Editing a minibinder against a bacterial PaaI family thioesterase

The target is a bacterial PaaI family thioesterase: MQPDGYPALIGPFWYRRDPDGKGFRYAFPAEARHLNMGGVVHGGMLMSFADDVLGMTVWEAAGRKPCTTVQLSTQFVSPVKPGEFVEGRAEVLRTTRSIVFVRGLVTVGERTIVHADGIWKILGA

The starting minibinder, our first parent: MTRELRDIQRASTAAGGFPVEDDVWQAFYGGYEIILRRRPDDPDSLELLARRIDEDDFVLVAIIN

Backbone model:
Amino acid sequence: MQPDGYPALIGPFWYRRDPDGKGFRYAFPAEARHLNMGGVVHGGMLMSFADDVLGMTVWEAAGRKPCTTVQLSTQFVSPVKPGEFVEGRAEVLRTTRSIVFVRGLVTVGERTIVHADGIWKILGA
Amino acid sequence: MTRELRDIQRASTAAGGFPVEDDVWQAFYGGYEIILRRRPDDPDSLELLARRIDEDDFVLVAIIN
Repeated sequence: MQPDGYPALIGPFWYRRDPDGKGFRYAFPAEARHLNMGGVVHGGMLMSFADDVLGMTVWEAAGRKPCTTVQLSTQFVSPVKPGEFVEGRAEVLRTTRSIVFVRGLVTVGERTIVHADGIWKILGA
Repeated sequence: MTRELRDIQRASTAAGGFPVEDDVWQAFYGGYEIILRRRPDDPDSLELLARRIDEDDFVLVAIIN
């Protein structure tokens, strides 16, 4: 794992187990460094978070084998203000030998921020 | 001490407002695995624990009020 790089620039991205113990939930606190010029969290930051949320969910489901993003699609539904606690979660829709289909949701409380879906490749499969 | 630990401490201060009731939040950051959780003996405080990814034991890095 690289100790520096993109995650060190924009992270940390936090995670915890769901209360039922079956999955994970991800989060980051929205700070000034995440904002666009209009004073809300940059769409690119939300995409980066969504990539992490979906990617980590795939990684866990693939037995922690290395995986890489093939496709990520996002719909930016609502903005995020500084100081808000941004959460994300994802679910695997299907796993083939080397391809994983996944979808996710990014929220602040009950407000939907991003709807996402994607395709990941399991490396070396 | 190290730049990585200072960065971890700084980033974790922003997490002090997290809804950390009974939850344990974790992250990988700066070559460390880090844990943020509410202190059992002082529920108004959070503790930040860290370990290098290749090490076994977590150490207390900071207490966040």

All structures and binding effects described here come from a prediction model, not from experiments.

1. We begin with two binder edits, I8F and Y29F, and computed binding goes up. Position 8, in the first helix, makes no lasting contact with the target before or after. Position 29, in the first strand, keeps its ring against target A8, G11 and P12, but gives up a hydrogen bond to the A8 backbone. Meanwhile, binder R10 gains hydrogen bonds to the backbone of target A8 and L9, despite coming near the target's positive R33. Perhaps removing the hydroxyl makes room for the arginine, though we cannot credit either edit alone. Both are carried forward in the new parent.

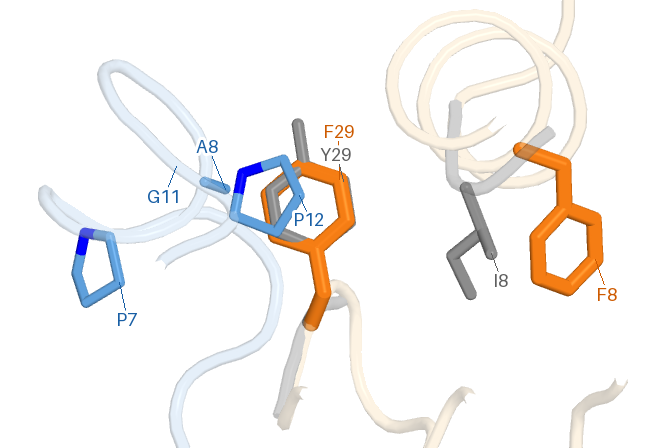
Y29F and I8F with target P7, A8, G11 and P12, showing old side chains in gray, new ones in orange and target residues in blue. Only one of the repeated predictions is pictured each time, with dashes for its possible hydrogen bonds; the discussion ignores those that don't recur across predictions.

2. With F18Y and F28M, the variant is far less likely to bind, by the model. In the parent, F18 reaches from a loop to target W14, P29 and F85, while F28, in the first strand, lies against target M1 and Y15. The variant cannot be placed reliably on the target. A hydroxyl in a nonpolar patch could be responsible, as could the loss of the ring at 28.

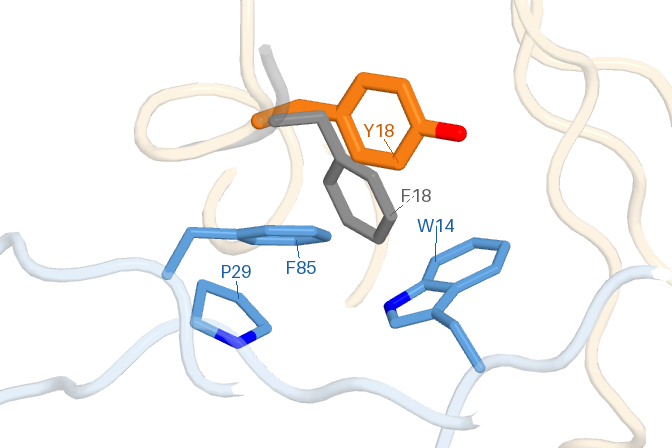
F18Y with target W14, P29 and F85.

3. Next comes L36D, and computed binding goes down sharply. The parent's leucine, in the second strand, rests against target W14; with aspartate, no convincing complex emerges. A short, charged side chain is probably a poor cover for tryptophan, since burying it means stripping away its water.

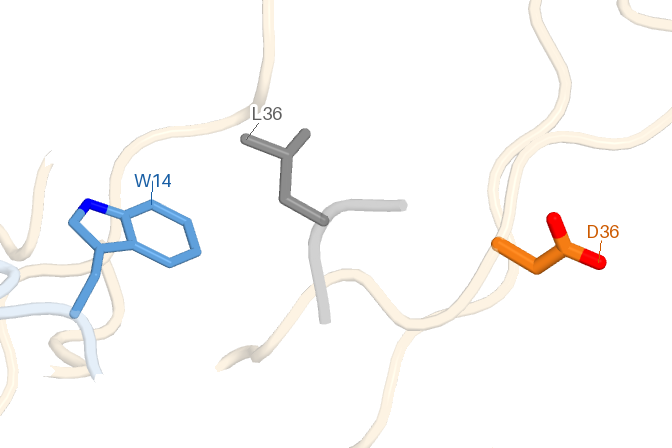
L36D beside target W14, with the variant superimposed on the parent's pose.

4. Pairing R3E with R10L sends computed binding steeply down. Both arginines belong to the binder's first helix: R3 touches target P3, and R10 lies against target R33 while hydrogen bonding to the backbone of A8 and L9. The variant has no dependable placement. Leucine removes the like charge near R33 but cannot make those bonds, which may matter more, although the charge reversal at 3 could also contribute.

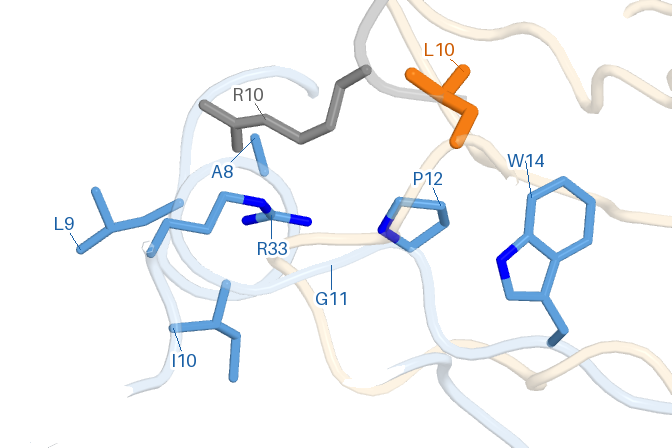
R10L overlaid on the parent's pose, with target A8 through P12, W14 and R33.

5. The model finds L48Y much less likely to bind. This leucine, in the binder's third strand, only grazes target W14, and with tyrosine the binder's position becomes uncertain. So faint a contact hardly explains the result; the larger ring may crowd the interface or disturb the binder's own fold.

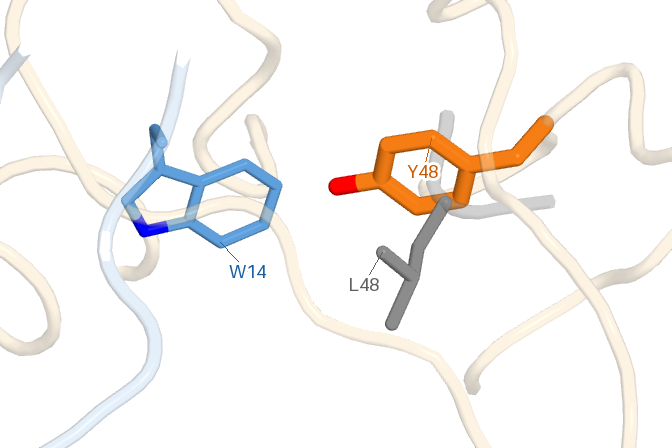
L48Y near target W14, with the variant set onto the parent's pose.

6. With R3P, computed binding goes down. The binder's arginine rests on target P3, whereas the new proline holds no consistent contact. That loss may be enough, though proline also constrains the backbone and could alter the start of the helix.

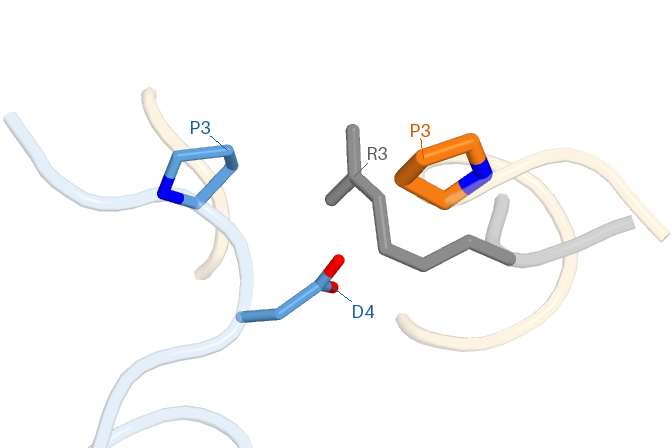
The binder's R3P edit with target P3 and D4.

7. R10D and V24D together make binding far less likely, by the model. Binder D10 loses all of the arginine's contacts. Position 24, in the first strand, goes from brushing target R16 to brushing both Y15 and R16. Binder A11 also loses contact with target W14, and binder A14 with target P29. This suggests that the helix loosens without R10's backbone bonds, but the two edits are not tested separately.

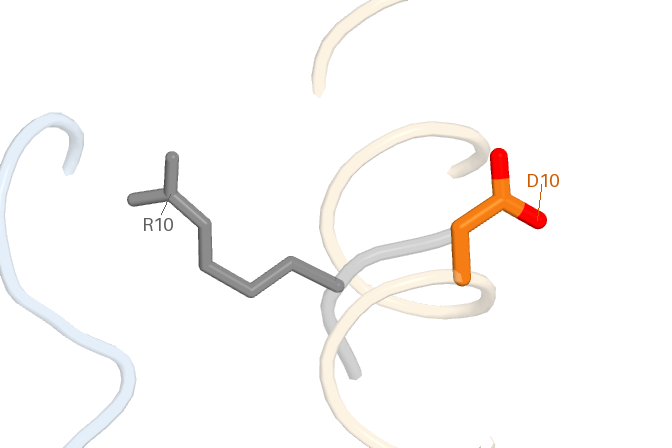
R10D, with the parent laid onto the variant's pose and no target residue near enough to draw.

8. Now take R3K with F18W: computed binding goes down. Binder position 3 trades its contact with target P3 for a salt bridge to E31. Binder W18 still touches target W14 and F85, but leaves P29 and reaches Y15, R16, R25, Y26 and A27. The binder sits differently, perhaps to accommodate the larger ring, so the added contacts belong to another arrangement, one the model favors less.

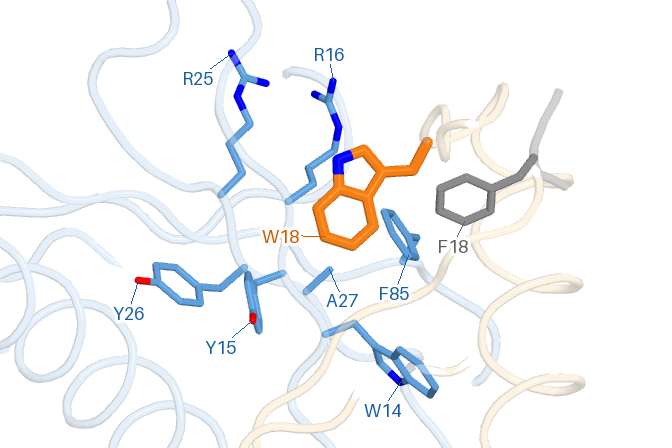
F18W with target W14, Y15, R16, R25, Y26, A27 and F85, the parent superimposed on the variant's pose.

9. F18D, on its own, takes computed binding far down. The parent's ring contacts target W14, P29 and F85, and with aspartate the model settles on no clear complex. This single edit shows that position 18 matters. Taken with the tyrosine and tryptophan variants, it suggests that the patch prefers a nonpolar group of about phenylalanine's size.

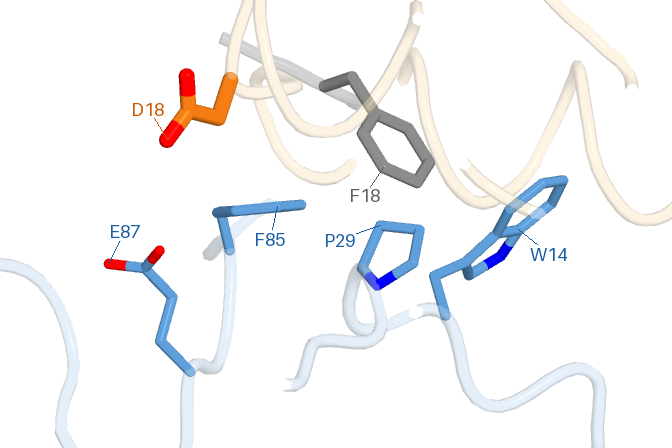
F18D overlaid on the parent's pose, with target W14, P29, F85 and E87.

10. The F29N variant is less likely to bind, by the model. Asparagine keeps none of the ring's contacts with target A8, G11 and P12, and a new contact between binder A27 and target P12 does not make up the difference. These small loop residues probably offer a shallow surface that a broad ring covers better than a short amide.

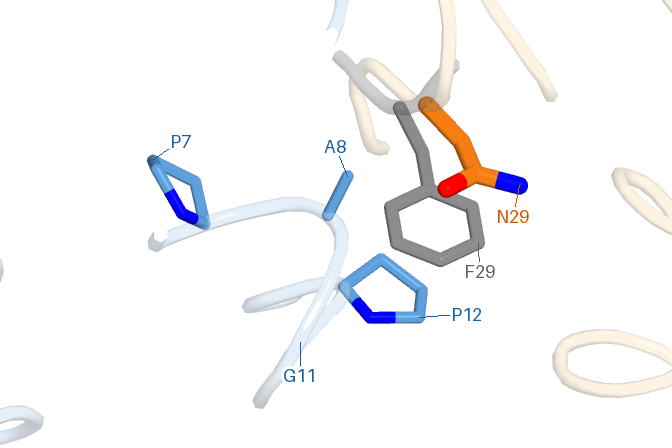
F29N with target P7, A8, G11 and P12.

11. With A11L, computed binding goes up sharply. The alanine, in the binder's first helix, touches target W14; leucine reaches both W14 and P12. Binder R3 gains a salt bridge to target D4, and binder R10 adds a hydrogen bond to the backbone of target G11, while binder A14 loses contact with target P29. The larger nonpolar side chain plausibly fills a gap and seats the helix better. This variant becomes the parent.

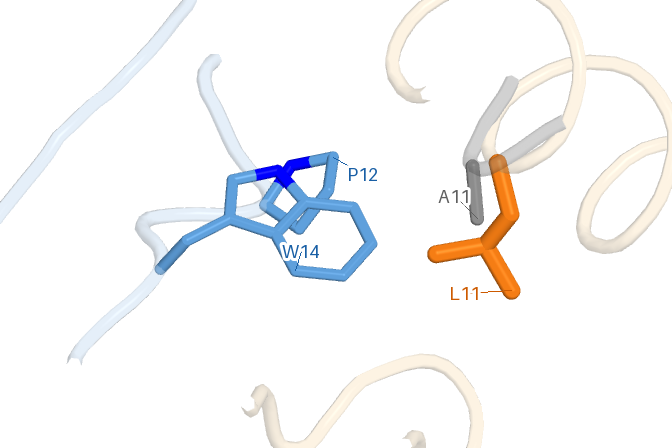
A11L with target P12 and W14.

12. Combining Q26S and F29R brings computed binding down by a wide margin. In the binder's first strand, serine preserves glutamine's contact with target Y15 and the hydrogen bond between their backbones. Binder R29 touches target A8 and P12 and hydrogen bonds to the backbone of A8 and G11, and binder A27 picks up P12. However, binder R10 loses its bonds to target A8 and L9, and binder L11 leaves target W14. The two arginines may be competing for the same loop.

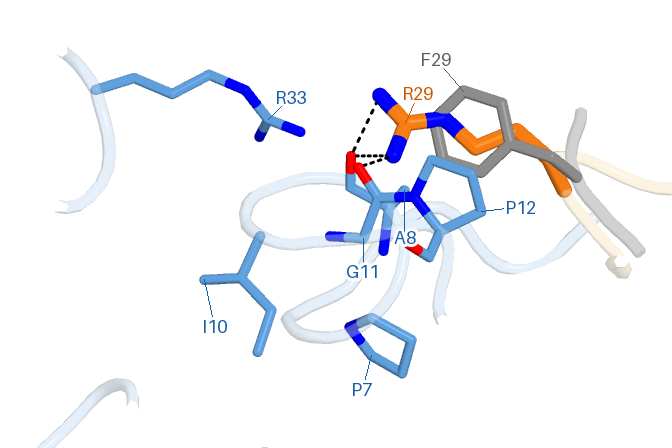
F29R with target P7, A8, I10, G11, P12 and R33.

13. F29R alone is also much less likely to bind, by the model. The ring that covers target A8, G11 and P12 is gone, and no trustworthy placement remains. Arginine here is therefore enough for a large predicted loss without Q26S, presumably because a flexible, charged chain replaces a flat, nonpolar face.

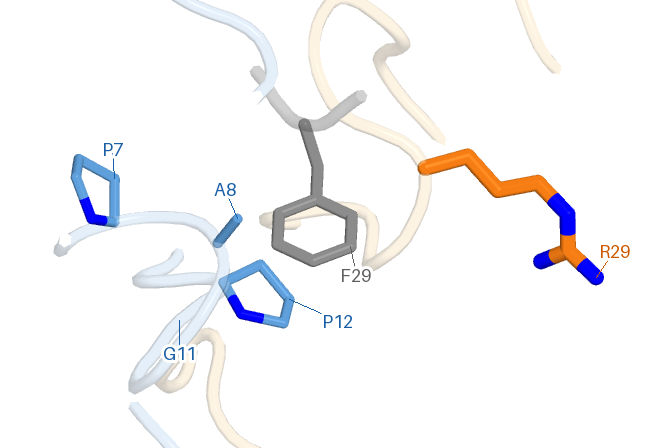
F29R set onto the parent's pose, with target P7, A8, G11 and P12.

14. For A15L, computed binding goes down. This alanine in the binder's first helix has no persistent contact, and leucine reaches target W14. Binder A14 and A27 also gain contacts, with target E31 and P12 respectively. Yet binder R10 loses its hydrogen bonds to target A8, L9 and G11. Extra bulk here seems to shift the helix, adding nonpolar contact at the expense of bonds that need precise geometry.

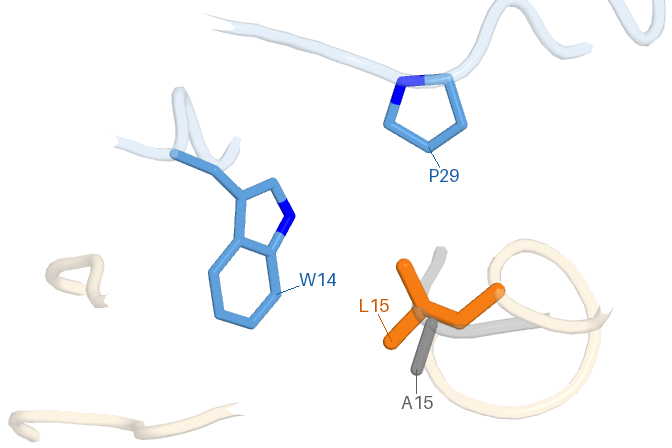
A15L with target W14 and P29.

15. D23E leaves the variant far less likely to bind, by the model. In the parent, this loop aspartate lies against target R16 and forms a salt bridge with it. Glutamate keeps the charge and adds only one carbon, yet the complex is no longer predicted with confidence. The contacts alone do not explain so large a drop; aspartate may also help shape the binder's loop.

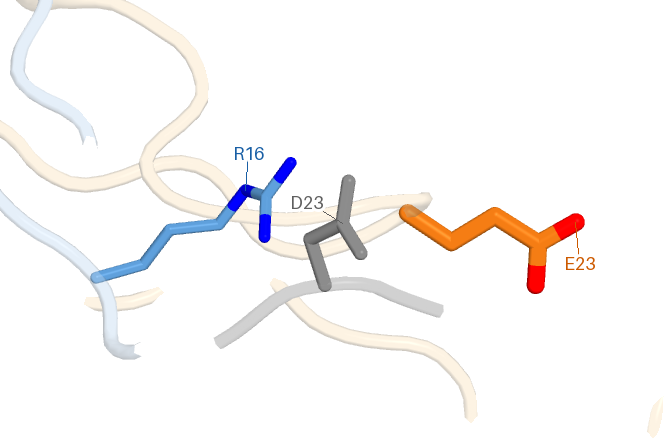
D23E beside target R16, with the variant overlaid on the parent's pose.

16. With Q26V and F29Y, computed binding goes down steeply. The parent's Q26 touches target Y15 and pairs with its backbone, while F29 covers target A8, G11 and P12. The variant's placement is too uncertain to read contacts from. The restored hydroxyl might interfere with binder R10, which would fit the first variant, but valine may share the responsibility.

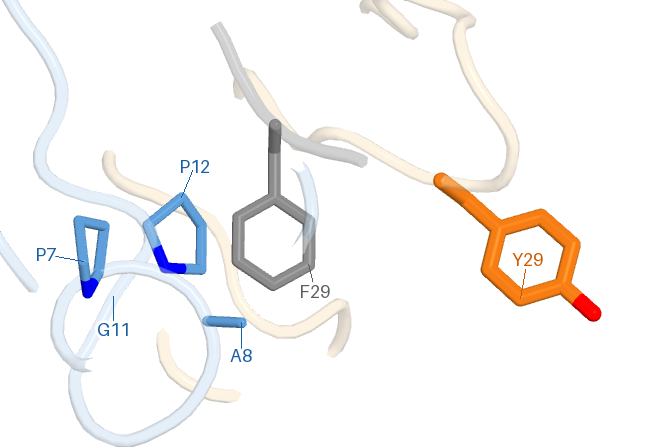
F29Y superimposed on the parent's pose, with target P7, A8, G11 and P12.

The best design overall is variant 11, carrying I8F, A11L and Y29F. Its interface is confidently predicted, and its computed binding is far above that of the start.

Its sequence: MTRELRDFQRLSTAAGGFPVEDDVWQAFFGGYEIILRRRPDDPDSLELLARRIDEDDFVLVAIIN

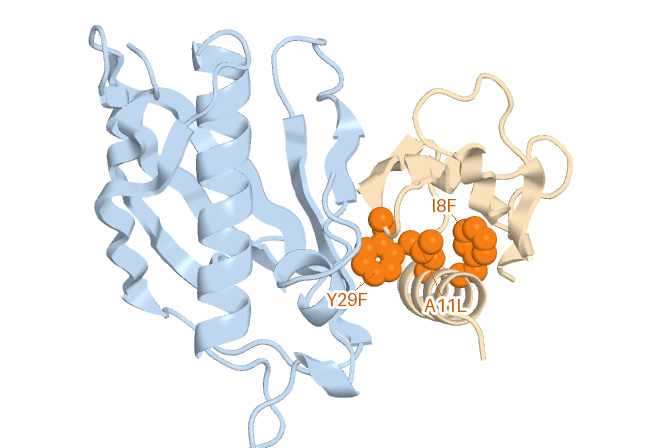
The whole final complex, with the target in pale blue, the binder in pale orange and the side chains changed from the start as orange spheres.

So what does this target want from a binder? The predictions favor nonpolar cover around target W14, supplied by binder L11, F18, W25, A27, I34 and L36, with F18, P19 and W25 also meeting target F85. Leucine is preferred to alanine at binder position 11, and phenylalanine does best among the residues tried at 18 and 29. The target's loop from A8 to P12 appears to suit a nonpolar ring at binder position 29, together with an arginine at 10 that bonds to its backbone. Around this center, binder Q26 pairs with the backbone of target Y15, binder F28 rests on target M1 and Y15, and salt bridges join binder D23 to target R16 and binder R3 to target D4.

In the binder, the predictions argue against aspartate at 18 or 36, asparagine or arginine at 29, proline at 3, the longer glutamate at 23, and added bulk at 15 or 48. They favor filling space beside target W14 and P12 in a way that preserves the binder's hydrogen bonds to the target's loop.